Mutations in an antibody Fv against an anti-sigma factor antagonist

The target was an anti-sigma factor antagonist from Rhodospirillaceae.

Target sequence: MNGRIDSSTAKTCEDYLLSHVADGRPALVLDLAKVDYVSSAGLRVLVMASQRAMGLGRGFAVCNLQEDVAEVMEISGLEEVLNVCEDLGAAISVVKA

Starting heavy (HC) and light (LC) variable domains, each numbered sequentially: VH: QVQLVQSGAEVKKPGSSVKVSCKASGYTISDTVHHWVRQAPGQGLEWIGYIITFADLTEYNQKFKDKATITADESTNTAYMELSSLRSEDTAVYYCARGPYKERYWGQGTLVTVSS VL: DIQMTQSPSTLSASVGDRVTITCSASSSVYRLHWYQQKPGKAPKLLIYTTSNLQSGVPARFSGSGSGTEFTLTISSLQPDDFATYYCHQASSYGNTFGQGTKVEVK

Modelled complex:
Amino acid sequence: MNGRIDSSTAKTCEDYLLSHVADGRPALVLDLAKVDYVSSAGLRVLVMASQRAMGLGRGFAVCNLQEDVAEVMEISGLEEVLNVCEDLGAAISVVKA
Amino acid sequence: QVQLVQSGAEVKKPGSSVKVSCKASGYTISDTVHHWVRQAPGQGLEWIGYIITFADLTEYNQKFKDKATITADESTNTAYMELSSLRSEDTAVYYCARGPYKERYWGQGTLVTVSS
Amino acid sequence: DIQMTQSPSTLSASVGDRVTITCSASSSVYRLHWYQQKPGKAPKLLIYTTSNLQSGVPARFSGSGSGTEFTLTISSLQPDDFATYYCHQASSYGNTFGQGTKVEVK
């Protein structure tokens, strides 16, 4: 995913993530290196995808957050709700367990 | 300035329910996630669940899924946790806690005692 | 669910001792935190994400580890450090505390 995750793009992002969670893959790792903004609607989508993955017994992690996105994640308290990792290697390690 | 004030101690009979309040000041409860944790006498800490008010989402430890209900009321800036079908093993101090973890603030705790 | 097992459950020590507490997880943990709790009080964060010292926490506290094995170290125990210590992980798989390690006067 690139660019912005806000109220105008949240539905499209939600449909995309939920379809990939439902594909029967053992885990989903989102590389957010090209995402420069996430709104509260975007944060809701990430949490919903994570909860859906957990309900299906599958791992979910996000990584490579840009500084502004990482700050929003921290301030909102979501670092304890999502698997937020520094890089792809750490994210893969967390979801393989 | 940030503060979480919980409701007072409760003594309840088995089979009844209790609702613990956690009033926030110095911030708006929709700004971040809120957790509930319990500690039975002489025992360790046990996570119950959280609420993310701005996303209208909750999650529970499987152990408490049929025991606890976590809600929030933005108009009074207060989070709640209700425990149902109380048993003696539910005797514990119940804490609310504000995320994020680097600036976590805890309520003072609410002792819930369940005895016949 | 990720299980967290602390060792030892109780530790007797004297002021000035080097104290080491370990925490073992059933699966890999990325965000492991250490808390201190004194009787009648809420837990206090000491170390976040394995090794980062929380603001206002004395430098005698340190953390290390990775994957499934983590350590909290107090380099020279002080009278204020007699307390119970918990490791904690938080992730999309939930929140789990270790069972606690009580550090008491020898």
């Amino acid at each position: 995913m690139n660019g912005r995750i806000d109220s105008s793009t949240a539905k499209t992002c939600e449909d995309y993530l939920l379809s990939h969670v439902a594909d029967g893959r053992p885990a989903l790792v989102l590389d957010l290196a090209k995402v420069d903004y996430v709104s509260s609607a975007g944060l809701r989508v990430l949490v919903m995808a994570s909860q859906r993955a957990m309900g299906l017994g599958r791992g979910f992690a996000v990584c490579n957050l840009q500084e502004d996105v990482a700050e929003v994640m921290e301030i909102s308290g979501l670092e304890e709700v999502l698997n937020v990792c520094e890089d792809l290697g750490a994210a893969i390690s967390v979801v393989k367990a | 300035q940030v503060q979480l004030v919980q409701s007072g101690a409760e003594v309840k009979k088995p089979g009844s329910s209790v609702k613990v309040s956690c009033k926030a000041s110095g911030y708006t409860i929709s700004d971040t996630v809120h957790h509930w944790v319990r500690q039975a006498p002489g025992q360790g800490l046990e996570w119950i669940g959280y609420i993310i008010t701005f996303a209208d989402l909750t999650e529970y430890n499987q152990k408490f899924k049929d025991k606890a209900t976590i809600t929030a009321d933005e108009s009074t800036n207060t989070a709640y946790m209700e425990l149902s079908s109380l048993r003696s093993e539910d005797t514990a101090v119940y804490y609310c806690a504000r995320g994020p973890y680097k600036e976590r603030y805890w309520g003072q705790g609410t002792l819930v005692t369940v005895s016949s | 669910d990720i299980q967290m097992t602390q060792s030892p459950s109780t530790l007797s020590a004297s002021v000035g001792d080097r104290v080491t507490i370990t925490c073992s997880a059933s699966s890999s943990v990325y965000r492991l935190h250490w808390y201190q709790q004194k009787p009648g009080k809420a837990p206090k964060l000491l170390i976040y994400t394995t090794s980062n010292l929380q603001s206002g926490v004395p430098a005698r506290f340190s953390g290390s580890g990775s994957g499934t094995e983590f350590t909290l170290t107090i380099s020279s125990l002080q009278p204020d450090d007699f307390a119970t210590y918990y490791c904690h992980q938080a992730s999309s798989y939930g929140n789990t505390f270790g069972q606690g390690t009580k550090v008491e006067v020898k």

All structures and binding outcomes here are computational predictions, and none came from an assay.

With HC T32→I, the predicted affinity for the target rose. In CDR-H1, threonine had rested against target S76 and hydrogen-bonded to its backbone, whereas isoleucine only grazed target I75 and S76. Elsewhere, HC Y50 gained a hydrogen bond to target Q51, the HC D56 backbone bonded to target R44, and LC Y93 met target N83. The benefit may therefore have come from a resettling of the wider interface. This variant became the running best.

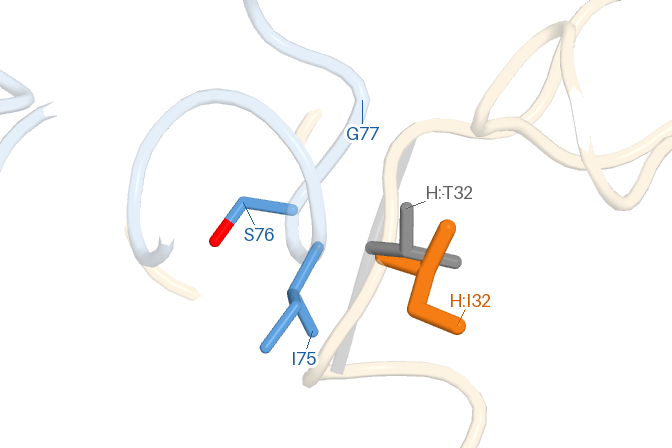
HC T32→I beside target I75, S76 and G77, with the old side chain gray, the new one orange and target residues blue. Throughout, dashed lines are the polar contacts of just the one model drawn; the text follows the consensus of the predictions, so the two can differ.

Relative to the running best, LC S92→G was predicted to bind better. This CDR-L3 serine had touched target L82 and hydrogen-bonded to target V81 and N83. Glycine kept only the backbone bond to N83, while LC Y93 shifted from target M54 to G59. Lost contacts do not explain a gain, but glycine's flexibility may have let the loop sit with less strain. The mutation was carried forward alongside HC I32.

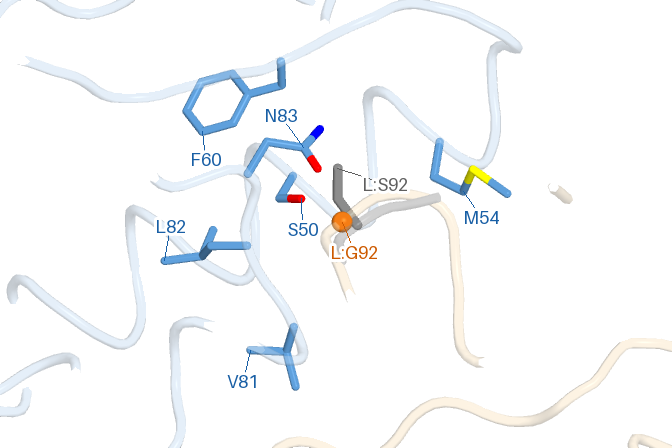
LC S92→G with target S50, M54, F60, V81, L82 and N83.

When LC S91→H was introduced into the running best, modelled binding declined. The CDR-L3 serine had formed a backbone-to-backbone hydrogen bond with target E80 and also bonded to target N83. Histidine kept the link to N83 but lost E80, perhaps because its ring held the backbones apart. Serine was retained.

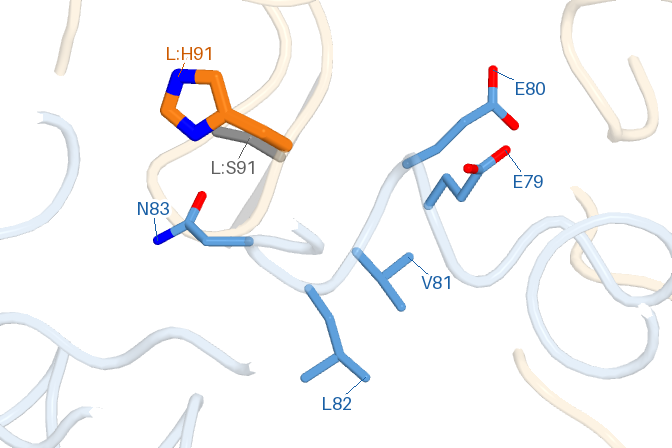
LC S91→H with target E79 through N83.

LC Y93→L left the predicted interaction about as it was. The CDR-L3 tyrosine had lain against target G59, N83 and V94, bonding to the V94 backbone. Leucine merely brushed target M54, N83 and V94, while LC S27 gained contact with target A97. The aromatic ring appeared dispensable, but with nothing gained overall, tyrosine stayed.

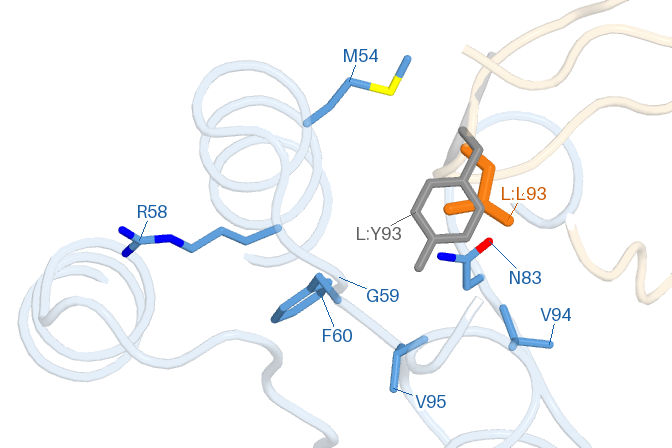
LC Y93→L among target residues including M54, G59, N83 and V94.

The binder was next changed by HC I32→V, with no net effect on computed binding. Valine sat against target S76 more closely than isoleucine had. HC P100 and Y101 gained contacts with target I75 and E80 respectively, and HC V33 lost target V81. Since valine is shaped like the original threonine yet matched isoleucine, this position seemed to prefer a nonpolar side chain. Isoleucine was kept.

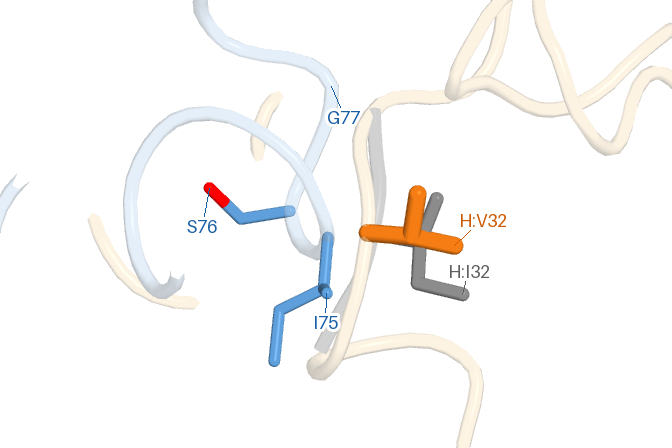
HC I32→V beside target I75, S76 and G77.

With HC G99→K, predicted affinity fell sharply. The CDR-H3 glycine had only skimmed target E80, whereas lysine pressed against it and formed a salt bridge with target E79. Despite some new packing elsewhere, HC H35 and Y50 lost their hydrogen bonds to target E80 and Q51, and HC F54 left target S76. The charge suited this acidic patch, but fitting a long side chain probably disturbed its surroundings. The mutation was dropped.

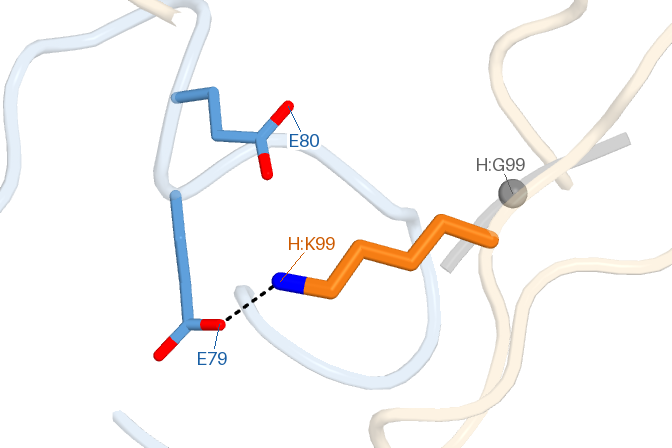
HC G99→K with target E79 and E80.

Compared with the running best, HC Y101→H was expected to bind worse. The CDR-H3 tyrosine had covered target E79 and E80. Histidine gave this up and made a backbone hydrogen bond to E80, while HC P100 moved against target E74 and I75. A broad ring lying over the glutamates was apparently worth more than these gains, and tyrosine remained.

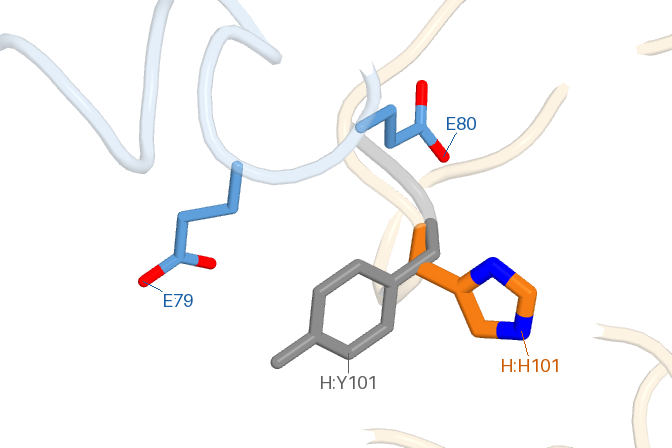
HC Y101→H with target E79 and E80.

When HC A55→V was introduced, modelled binding held about steady. Like alanine, valine in CDR-H2 touched target R44 and bonded to it through the backbone. It also reached S40 and L43 on the same target helix, but HC F54 lost its contact with L43. One hydrophobic contact seemed to have replaced another, and the variant was set aside.

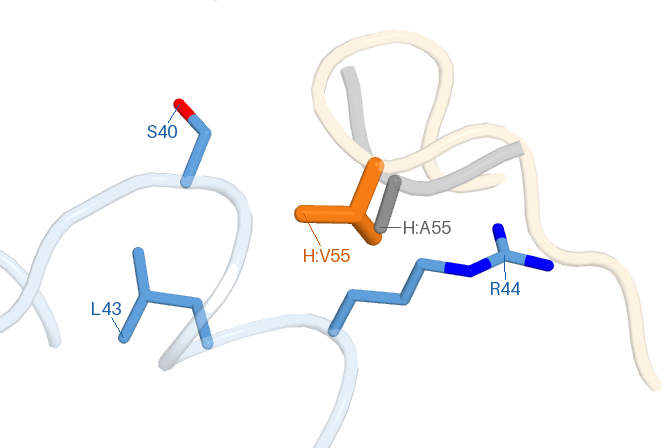
HC A55→V with target S40, L43 and R44.

LC S91→M weakened the predicted interaction. Methionine leaned on target N83 but made neither of serine's hydrogen bonds, to target E80 or N83, and LC Y93 lost its own contact with N83. As with histidine, a larger side chain cost the backbone pairing, and hydrophobic contact did not appear to compensate. The running best was unchanged.

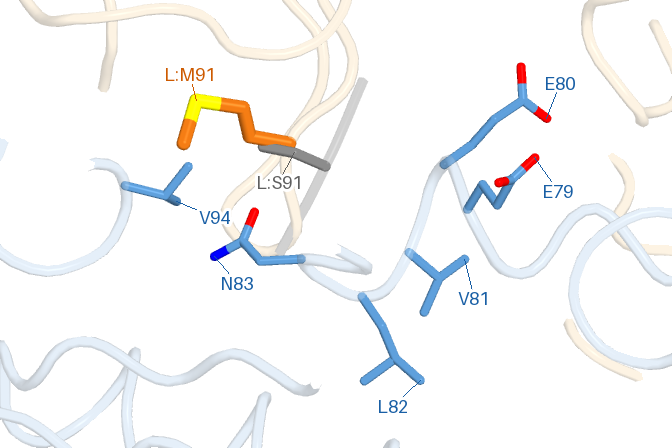
LC S91→M with target E79 through N83 and V94.

The binder was then changed by HC P100→F, and a large impairment in computed binding followed. The CDR-H3 proline had lightly touched target E74, I75, G77 and E80, and phenylalanine settled firmly on E74 and I75. LC R31 and H33 gained contacts with target E80, but HC H35 lost its bond to it, HC V33 left target V81, and HC D56 released target R44. Added bulk, or the loss of proline's rigidity, may have shifted the fit. Proline was retained.

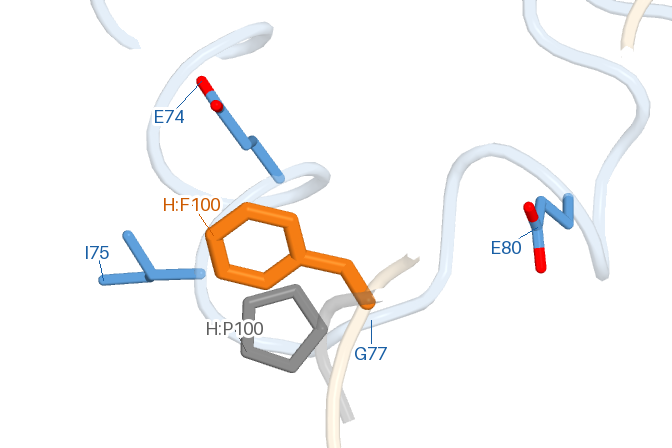
HC P100→F with target E74, I75, G77 and E80.

With HC Y50→R, predicted affinity dropped steeply. The CDR-H2 tyrosine had contacted target V81 and hydrogen-bonded to target Q51. Arginine kept V81, and HC E59 took over the bond to Q51, but HC I52 came away from target V47 and L78. A flexible, charged side chain probably suited this hydrophobic patch poorly, and the mutation was discarded.

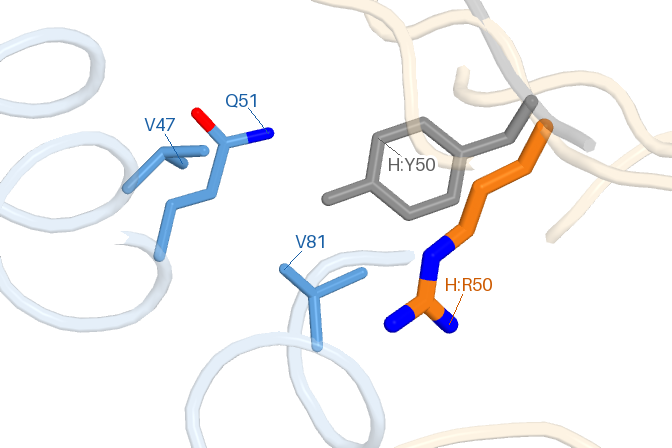
HC Y50→R with target V47, Q51 and V81.

Relative to the running best, HC D56→N was predicted to bind about the same. Both residues bonded to target R44 through their CDR-H2 backbone, which the mutation preserved. The negative charge thus seemed to add little, even beside an arginine. Aspartate stayed.

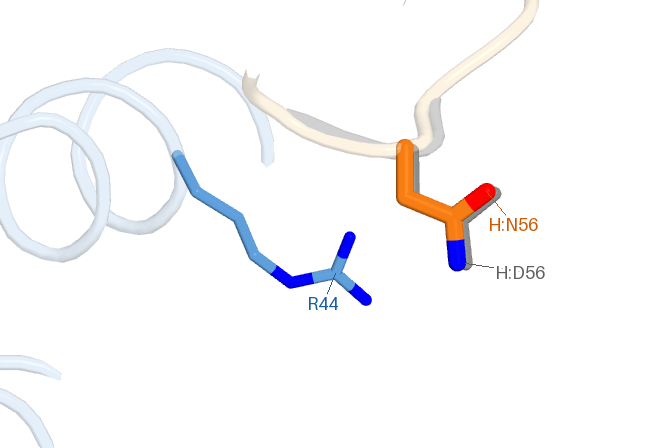
HC D56→N with target R44.

When LC S91→E was introduced, modelled binding declined. Glutamate lost serine's bonds to target E80 and N83 and made only glancing contact along target E79 through N83. LC Y93 also lost its bond to the target V94 backbone. Repulsion from the target's glutamates may have contributed, but histidine and methionine had also lost the E80 bond, pointing to size as the shared problem. Serine was kept again.

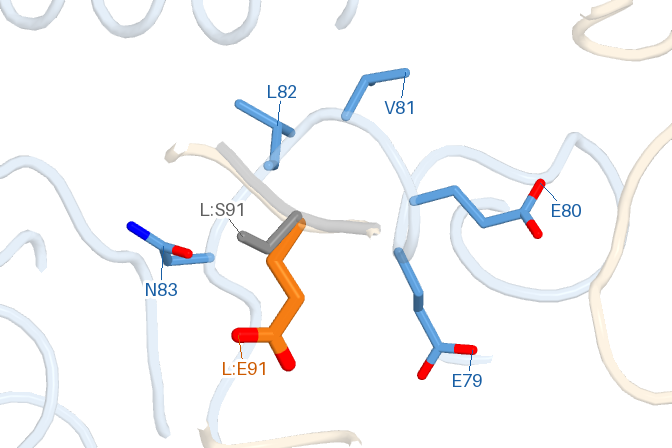
LC S91→E with target E79 through N83.

LC Y93→K left the expected interaction essentially unchanged. Lysine reproduced tyrosine's contact with target V94 and the bond to its backbone, while giving up target G59 and N83. Together with the leucine variant, this suggested a position tolerant of quite different chemistry. It was not carried forward.

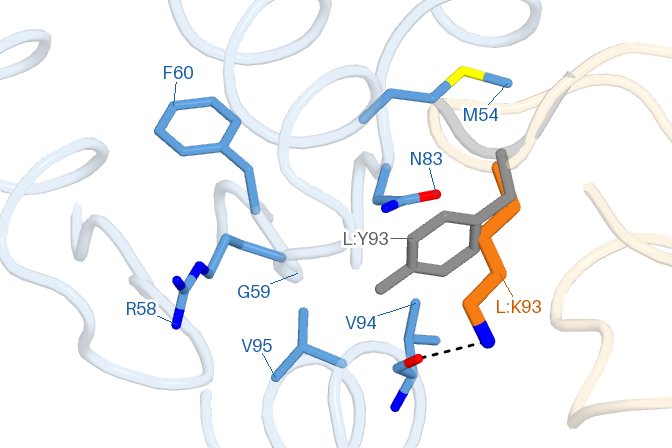
LC Y93→K among target residues including G59, N83 and V94.

HC E59→S was applied next, with no net effect on predicted binding. Glutamate and serine alike made only faint contact with target Q51, so this CDR-H2 side chain probably had little to lose. The running best stood.

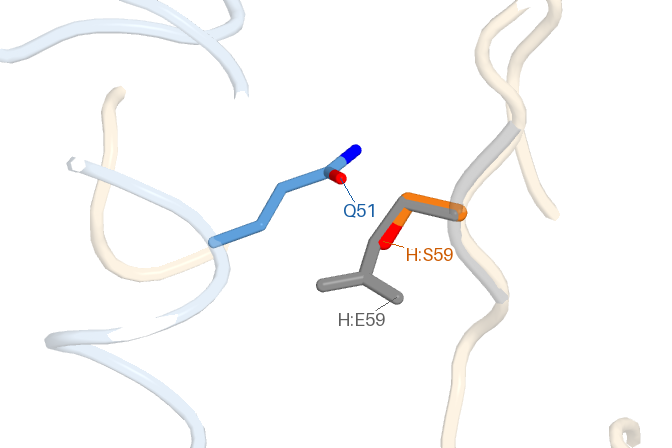
HC E59→S with target Q51.

With LC S27→N, computed affinity stayed about where it was. The CDR-L1 serine had scarcely reached target A97, whereas asparagine rested against it and bonded to its backbone. A97 ends the modelled target chain, where a contact may be too exposed or mobile to add much. Serine remained.

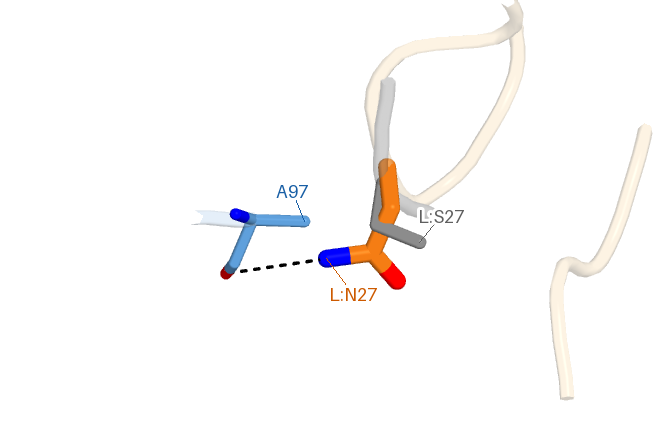
LC S27→N with target A97.

Against the running best, HC I52→F was predicted to bind similarly. The CDR-H2 isoleucine had contacted target V47 and L78, and phenylalanine kept L78 while trading V47 for target S76. Among other shifts, HC F54 moved from target S76 to S40, HC V33 moved from target V81 to L78, and HC Y50 lost its bond to target Q51. The patch seemed to accommodate either hydrophobic shape, and isoleucine was kept.

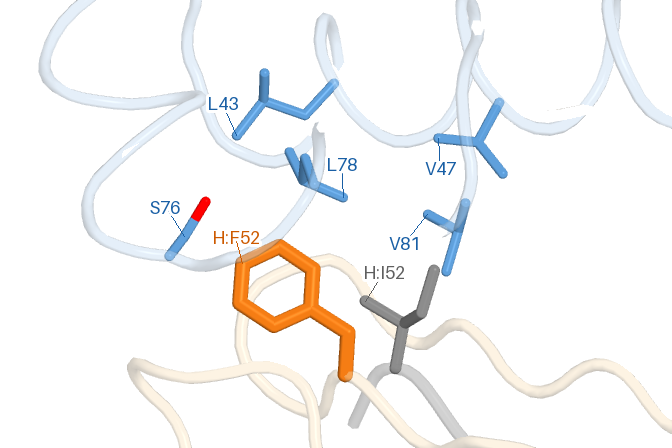
HC I52→F with target L43, V47, S76, L78 and V81.

When LC R31→M was introduced, modelled binding weakened. The CDR-L1 arginine had lain against target E79, formed a salt bridge with it and bonded to the target V84 backbone. Methionine, long but uncharged, hardly touched E79, and LC Y30 also lost its bond to the target E86 backbone. The charged, hydrogen-bonding tip was probably what mattered, and arginine was retained.

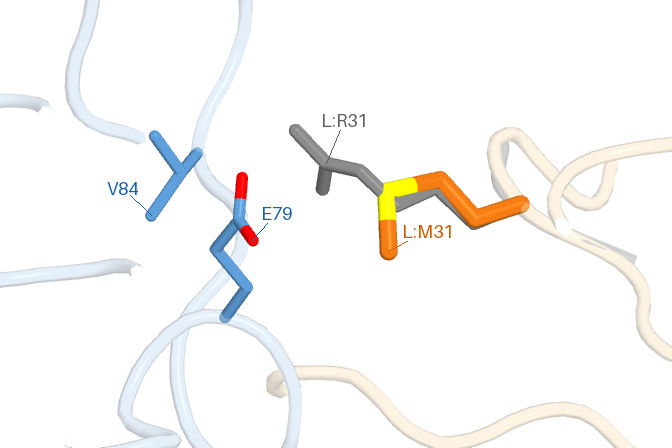
LC R31→M with target E79 and V84.

The best design overall carried HC T32→I and LC S92→G. It was predicted to bind far better than the start, with a confidently modelled interface.

Final sequences: VH: QVQLVQSGAEVKKPGSSVKVSCKASGYTISDIVHHWVRQAPGQGLEWIGYIITFADLTEYNQKFKDKATITADESTNTAYMELSSLRSEDTAVYYCARGPYKERYWGQGTLVTVSS VL: DIQMTQSPSTLSASVGDRVTITCSASSSVYRLHWYQQKPGKAPKLLIYTTSNLQSGVPARFSGSGSGTEFTLTISSLQPDDFATYYCHQASGYGNTFGQGTKVEVK

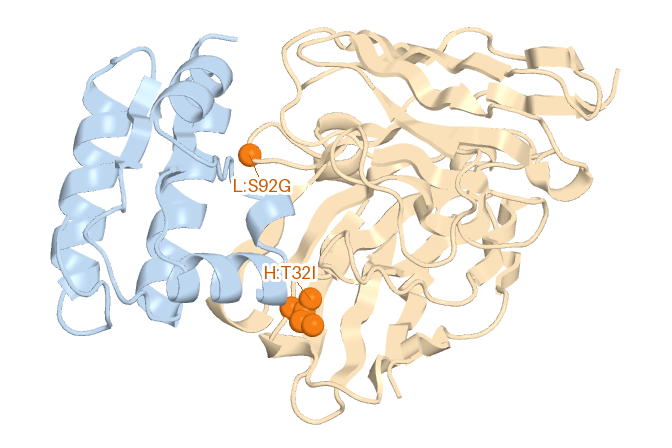
The final complex, with the target pale blue, the binder pale orange and the side chains that differ from the start as orange spheres.

For this target, the predictions favored hydrophobic cover over L43, V47, M48, L78 and V81, supplied by HC V33, Y50, I52, F54 and L57, with tyrosine preferred to arginine at HC 50. They favored meeting target E79 and E80 with arginine at LC 31 and a broad ring at HC 101. HC H35 and R104 also engaged target E80, and HC K102 paired with target E74, though these were never varied. Backbone hydrogen bonds from HC 33, 55, 56 and 58 held target S76, R44 and Q51. Along target E80 through N83, small residues did best, with serine at LC 91 and glycine at LC 92, while HC 32 favored isoleucine or valine.

The predictions argued against bulk at HC 99, HC 100 and LC 91, against positive charge at HC 50, and against removing it at LC 31. The substitutions tried at HC 52, 55, 56 and 59 and at LC 27 and 93 were tolerated without predicted gain, even when they added contacts.